The target was a bacterial DUF4258 domain-containing protein.

Target sequence: MGPMSPQKEQNVIDIIRSCVSRKSIFWTYHVSMRMAERFVPRQIIFASLDTYEIIESYPDDKYLPSYLIRAEHEEVVFHILFALDRDNDAVRIITTYTPSSEKWEADGRTRRKS

Starting binder: QREAELAFIAFGHYLRQLAAGDDYQFPYEELEHMSLSSLRDLLSIVENYEIDEAHEEARNELLEAIRRRIREKEQQ

Folding the sequences together gives this model.
Amino acid sequence: MGPMSPQKEQNVIDIIRSCVSRKSIFWTYHVSMRMAERFVPRQIIFASLDTYEIIESYPDDKYLPSYLIRAEHEEVVFHILFALDRDNDAVRIITTYTPSSEKWEADGRTRRKS
Amino acid sequence: QREAELAFIAFGHYLRQLAAGDDYQFPYEELEHMSLSSLRDLLSIVENYEIDEAHEEARNELLEAIRRRIREKEQQ
Repeated sequence: MGPMSPQKEQNVIDIIRSCVSRKSIFWTYHVSMRMAERFVPRQIIFASLDTYEIIESYPDDKYLPSYLIRAEHEEVVFHILFALDRDNDAVRIITTYTPSSEKWEADGRTRRKS
Repeated sequence: QREAELAFIAFGHYLRQLAAGDDYQFPYEELEHMSLSSLRDLLSIVENYEIDEAHEEARNELLEAIRRRIREKEQQ
């Protein structure tokens, strides 16, 4: 048994997907700059919705719980750090990136040992 | 304000990456677009955050950057 409840994990994924599908998203300046630099349109966040998978959880973060999501679009894996803003019924995208093959296993799910 | 809290969450993620041996960098460009009141809030949050001695240099670097940005905005 892992330390995380599969039911609780699925509930969080469903909440995140609901916020994204309703376009209840706040974008940070950093994320906007990174997506522009890499020519990654915002619509990839929406198009990958059905692939979302929590790979790390930080439910005890001081201000908002945050979750590292693995997403995939046209066979390209990327990561999105979402903060869940329940007071505003929204998600906030803190950062997004393509996982480095040096830092992550090939499927983008598990950090490699250094 | 929510801006300061989001910046602090990004800092927490940076510390987690640093502990894992990753080379992820804190996105200091977020400070450039924060309001003066949000910068002051963030300064207070980071100054009062209990932190492992191993991460004191990272905190001091962030504090210096926040203080510099506050000074810049006060001149405007």

Every structure and every change in binding here was predicted by computation, and none was confirmed by measurement.

## Variant 1

We began with p.Gly21Ser; relative to the starting design, predicted binding deteriorated. The binder's loop glycine had only grazed target Lys103. The serine variant could not be placed reliably on the target, so contacts offered no explanation.

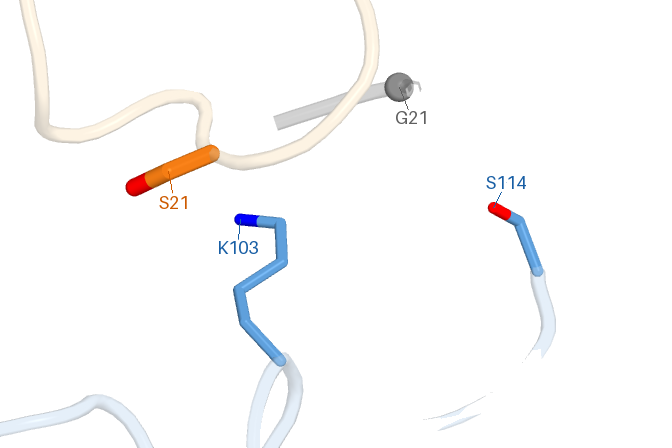
Here p.Gly21Ser is overlaid on the earlier pose near target Lys103 and Ser114, with the old residue gray, the new orange and the target's residues blue. The close-ups each come from a single predicted structure, whose polar contacts are dashed; the discussion ignores those that don't recur across predictions.

## Variant 2

Next came p.Glu5Asp with p.Arg16Phe, predicted to make a worse binder. In the binder's first helix, Glu5 had rested against target Tyr63, while Arg16 lay against target Tyr58 and formed a salt bridge with Asp61. No dependable pose emerged. Removing that bridge or shortening residue 5 might have been responsible.

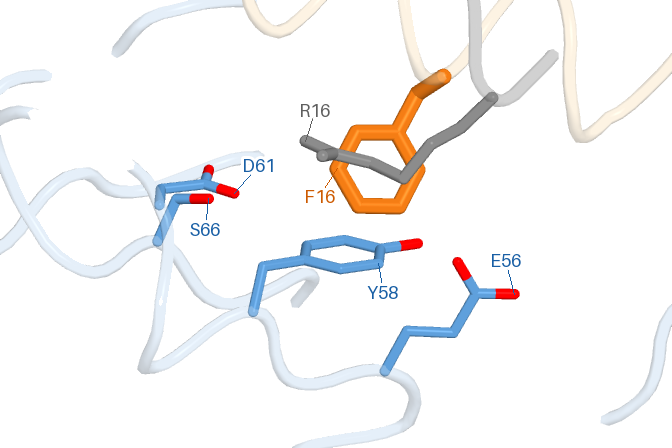
This shows p.Arg16Phe on the earlier pose, beside target Tyr58 and Asp61.

## Variant 3

Carrying p.Ile9Asn, the binder was expected to attach less firmly. Its first-helix isoleucine had packed against target Leu64. The new pose was uncertain, but a polar amide plausibly suited that greasy neighbour poorly. The starting design remained the running best.

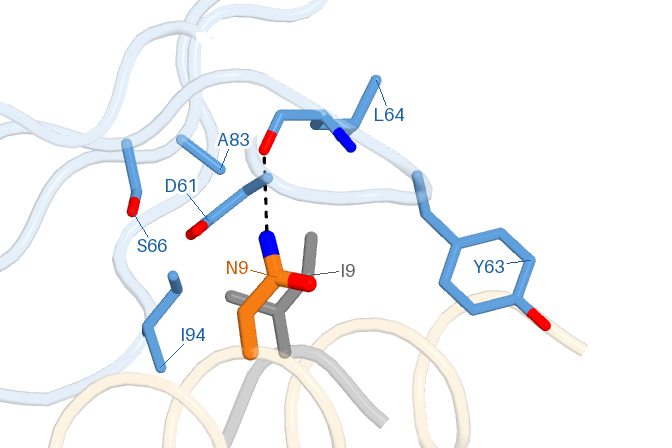
Target Tyr63, Leu64, Ala83 and Ile94 surround p.Ile9Asn.

## Variant 4

With p.Arg2Met and p.Glu5Phe, both in the first helix, predicted binding improved greatly. Binder Arg2 had touched target Leu64 and formed a salt bridge with Asp85, but also pressed against the target's like-charged Arg92. Methionine kept only the Arg92 packing, while phenylalanine took over glutamate's contact with target Tyr63.

Elsewhere, binder Ile9 reached target Ile94, and binder His13 gained packing and a hydrogen bond with target Tyr97, although binder Glu29 lost its hydrogen bond to target His30. Relief of repulsion, ring-against-ring packing or both could have helped. The pair was carried forward as the running best.

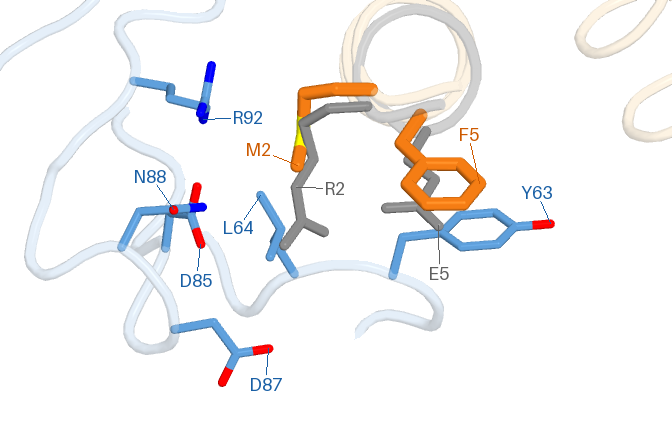
Here are p.Arg2Met and p.Glu5Phe with target Tyr63, Leu64, Asp85 and Arg92.

## Variant 5

Pairing p.Gly21Trp with p.Glu30His gave, by prediction, a far worse binder. In the loop, tryptophan traded glycine's backbone hydrogen bond to target Lys103 for packing against Lys103, Trp104 and Arg111, and binder Asp22 lost its hydrogen bond to target Trp104.

In the second helix, binder Glu30 had hydrogen-bonded to the backbone of target Tyr29 and His30 and to the latter's side chain. Its replacement merely leaned on target His30. The new packing apparently could not repay the lost bonds.

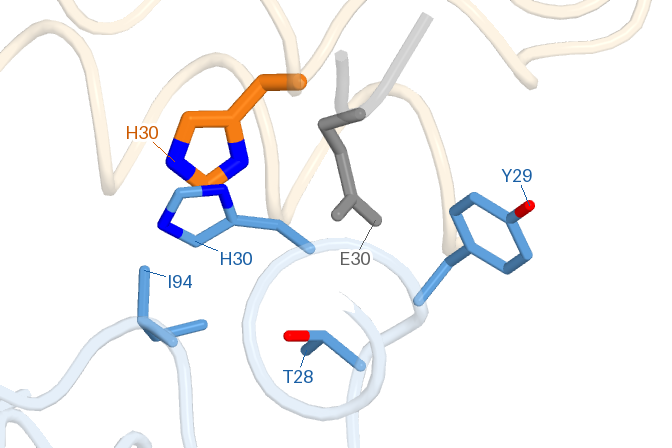
The binder's p.Glu30His appears beside target Tyr29 and His30.

## Variant 6

Bearing p.Leu6Ser and p.Phe8Leu, the binder was predicted to hold far less firmly. Its Leu6 had packed against target Arg92 and Ile94, which serine hardly reached. Binder residue 8 still met target Tyr63, though without a ring, and binder Tyr24 lost a hydrogen bond to target Thr95. Thinner packing along the first helix was a likely cause.

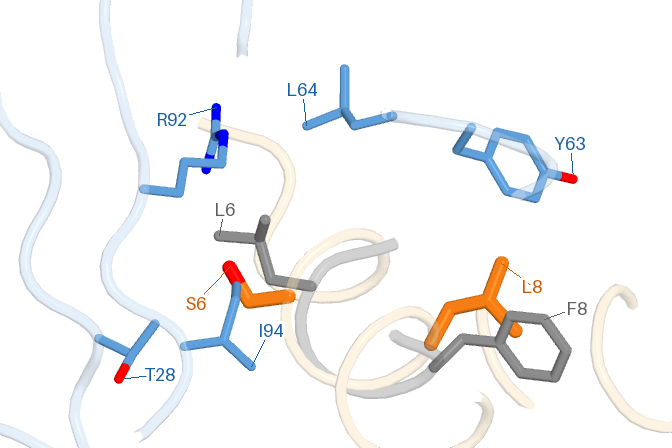
This view shows p.Leu6Ser and p.Phe8Leu with target Tyr63, Arg92 and Ile94.

## Variant 7

For p.Glu30Asp, computed binding stayed about level with the running best. The shorter acid kept its hydrogen bonds to target His30 but let go of Tyr29, which binder Glu29 now touched. That may have compensated. The edit was not kept.

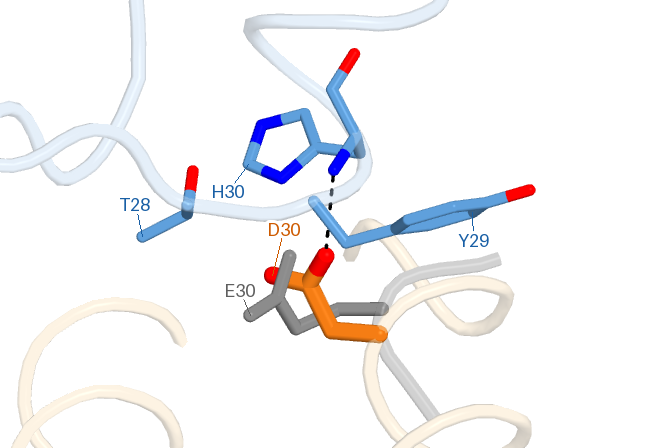
Target Thr28, Tyr29 and His30 are drawn around p.Glu30Asp.

## Variant 8

The combination of p.Leu6Ser and p.Glu30Gln was modelled as a much worse binder, and its placement was uncertain. It removed both the leucine facing target Arg92 and Ile94 and the charge facing target Tyr29 and His30. Serine's recurrence made it a suspect, but it was never tested alone.

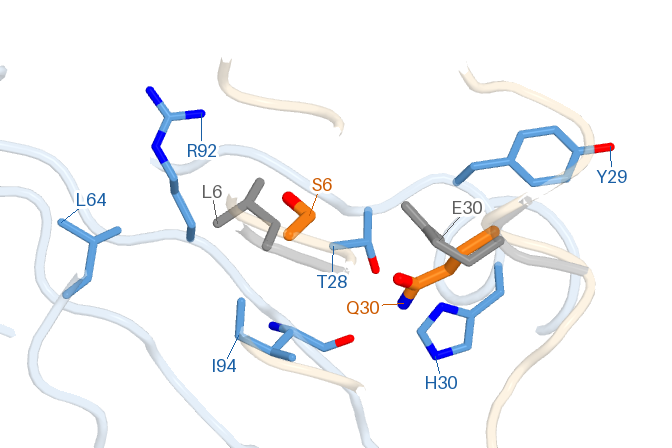
Here p.Glu30Gln and p.Leu6Ser are overlaid on the earlier pose, near target Tyr29, His30, Arg92 and Ile94.

## Variant 9

Carrying p.Met2Tyr and p.Glu30Tyr, the binder was expected to attach about as firmly as the running best. Its Tyr2 preserved the contact with target Arg92. Its Tyr30 surrendered glutamate's hydrogen bonds, but packed against target His30 and Ile94 and hydrogen-bonded to the latter's backbone. This looked like an even exchange, and neither edit was retained.

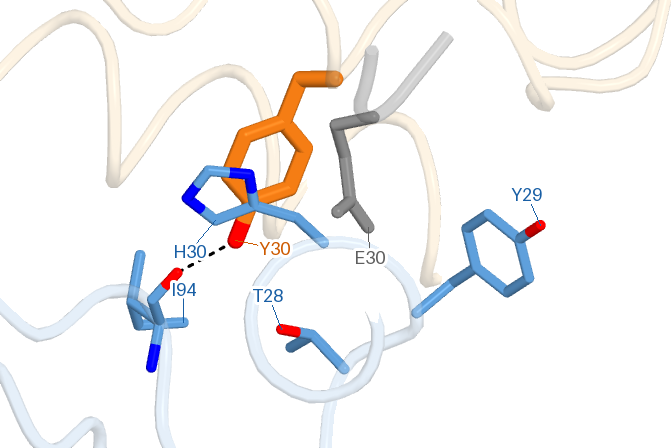
This shows p.Glu30Tyr among target Tyr29, His30 and Ile94.

## Variant 10

After the loop edits p.Asp22Ser and p.Pro27Asn, predicted binding deteriorated sharply. Binder Asp22 had touched target Lys103, hydrogen-bonded to Trp104 and formed a salt bridge with Arg111; serine only brushed Lys103. Binder Gly21 and Tyr24 lost hydrogen bonds too. Since binder Asn27 kept proline's contact with target His30 and added a hydrogen bond, the missing acid seemed the likelier cause, although removing proline might also have loosened the loop.

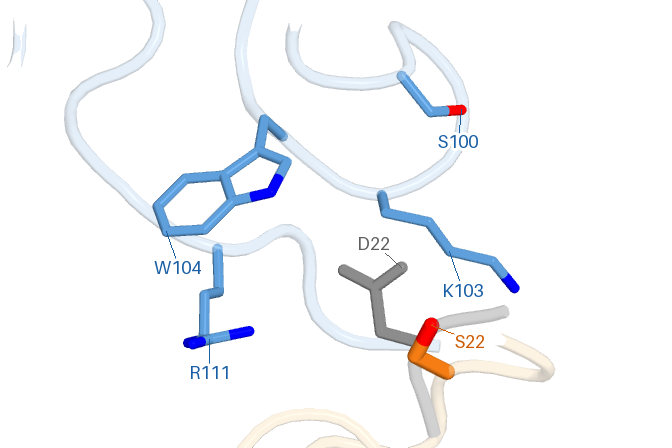
Target Lys103, Trp104 and Arg111 appear beside p.Asp22Ser.

## Variant 11

Then came p.Ile9Leu with p.Glu30Lys, computed to be a far worse binder. No trustworthy pose showed why. Leucine's different branching may have fitted target Leu64 and Ile94 poorly, or lysine may have been unable to replace glutamate as a hydrogen-bond acceptor at target Tyr29 and His30.

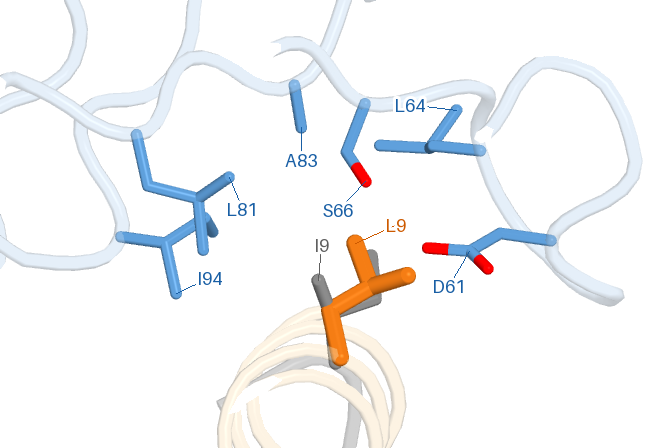
Here is p.Ile9Leu among target Leu64, Leu81, Ala83 and Ile94.

## Variant 12

With p.Ile9Val alone, the binder was predicted to attach less firmly. Valine still touched target Leu64 and Ile94, so its partners did not explain the decline. Being a carbon smaller, it perhaps filled the space less well.

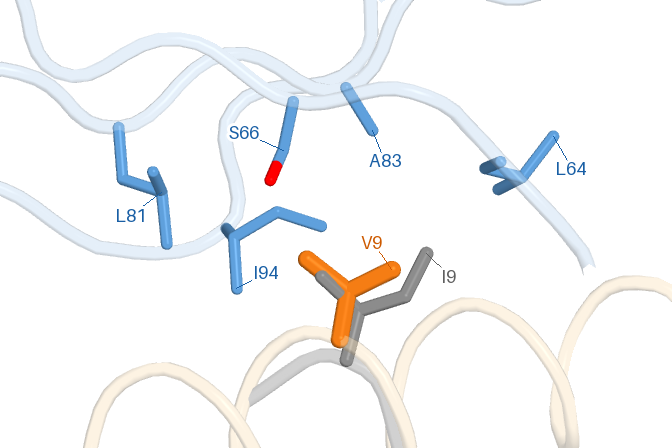
This view shows p.Ile9Val near target Leu64, Ala83 and Ile94.

## Variant 13

For p.Ile9Met, predicted binding improved over the running best. Methionine kept the contacts with target Leu64 and Ile94 and extended to Tyr63 and Ala83. Binder Phe8 also met target Lys62, and binder Asp23 hydrogen-bonded to target Ser100. A longer, flexible, nonpolar chain seemed to fill this hydrophobic patch better, and the variant became the running best.

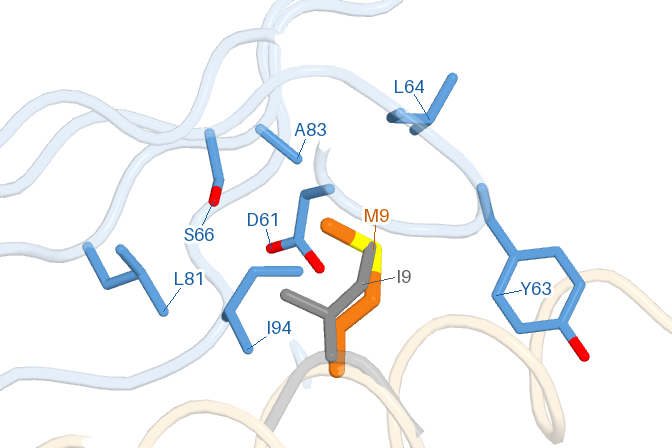
Target Tyr63, Leu64, Ala83 and Ile94 are drawn around p.Ile9Met.

## Variant 14

Together, p.Gly21Tyr and p.Pro27Glu were predicted to make a much worse binder. The glycine's backbone had hydrogen-bonded to target Lys103, and the proline had rested on target His30. Both residue types shape loops, so altered geometry was conceivable, but the pose was too uncertain to tell.

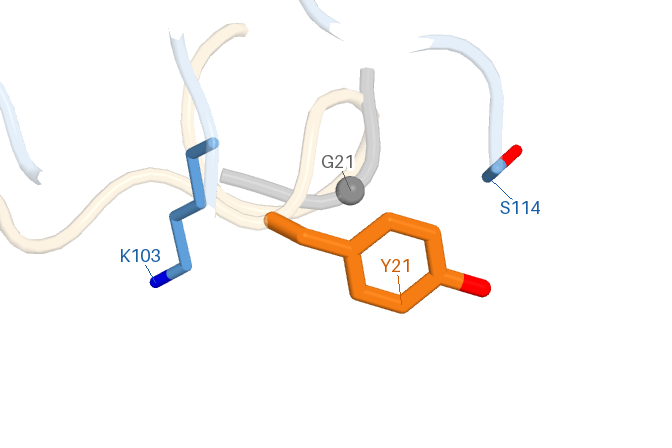
Here is p.Gly21Tyr beside target Lys103 and Ser114.

## Variant 15

Carrying p.Met9Tyr, the binder was expected to attach far less firmly, and it could not be positioned reliably. Methionine had nestled among target Tyr63, Leu64, Ala83 and Ile94, where a rigid ring with a polar tip was probably too bulky.

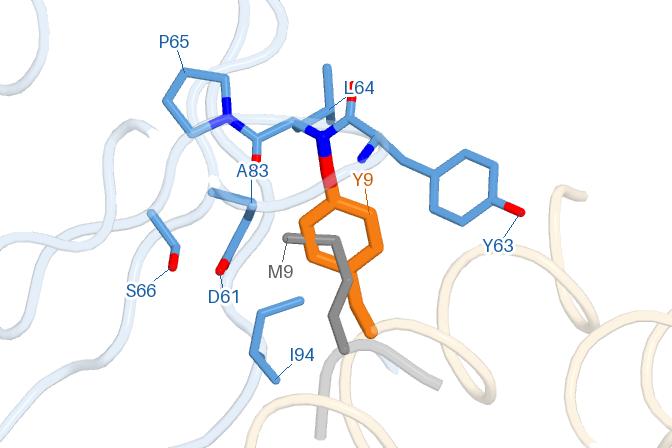
This shows p.Met9Tyr with target Tyr63, Leu64, Ala83 and Ile94.

## Variant 16

With p.Leu6Met and p.His33Tyr, computed binding was essentially unchanged. Methionine lost leucine's contact with target Thr28 but kept Arg92 and Ile94. At binder loop position 33, tyrosine exchanged packing and a hydrogen bond with target Tyr29 for packing against target His30, which binder Pro27 no longer touched. Gains and losses apparently balanced, and neither edit was kept.

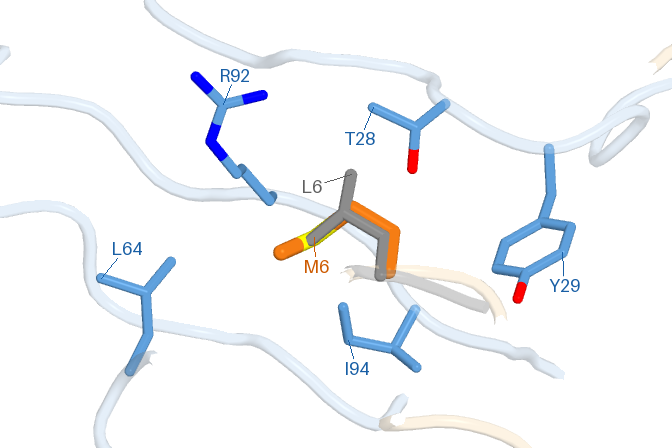
Target Thr28, Arg92 and Ile94 appear around p.Leu6Met.

## What the predictions favored

The overall best was variant 13, carrying p.Arg2Met, p.Glu5Phe and p.Ile9Met. Its interface was modelled with confidence, and its predicted binding far exceeded the starting design's.

Final binder: QMEAFLAFMAFGHYLRQLAAGDDYQFPYEELEHMSLSSLRDLLSIVENYEIDEAHEEARNELLEAIRRRIREKEQQ

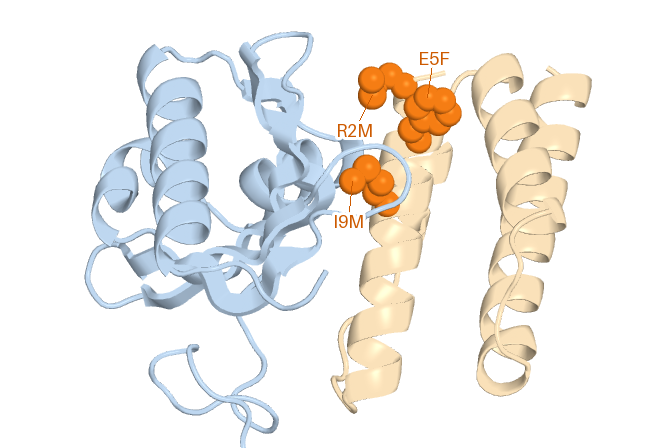
The whole complex shows the target in pale blue, the binder in pale orange and the changed side chains as orange spheres.

So what did this target want? The predictions favored a nonpolar face on the binder's first helix: an uncharged residue 2 beside target Arg92, phenylalanines 5 and 8 against target Tyr63, and leucine or methionine at 6 against target Ile94. Those preferences came from paired edits. Position 9 gave the cleanest lesson, with flexible methionine preferred to isoleucine, while smaller valine, polar asparagine and bulky tyrosine each lost ground.

Around that face, the best model kept polar anchors: binder His13 with target Tyr97, binder Arg16 with target Asp61, and binder Asp22 with target Trp104 and Arg111. Binder position 30 appeared to need a hydrogen bond to the target's backbone, which glutamate, aspartate and tyrosine each supplied.

The predictions argued against replacing the binder's Gly21 and, more tentatively, against serine at 6, removing the charges at 16 and 22, or giving up the proline at 27.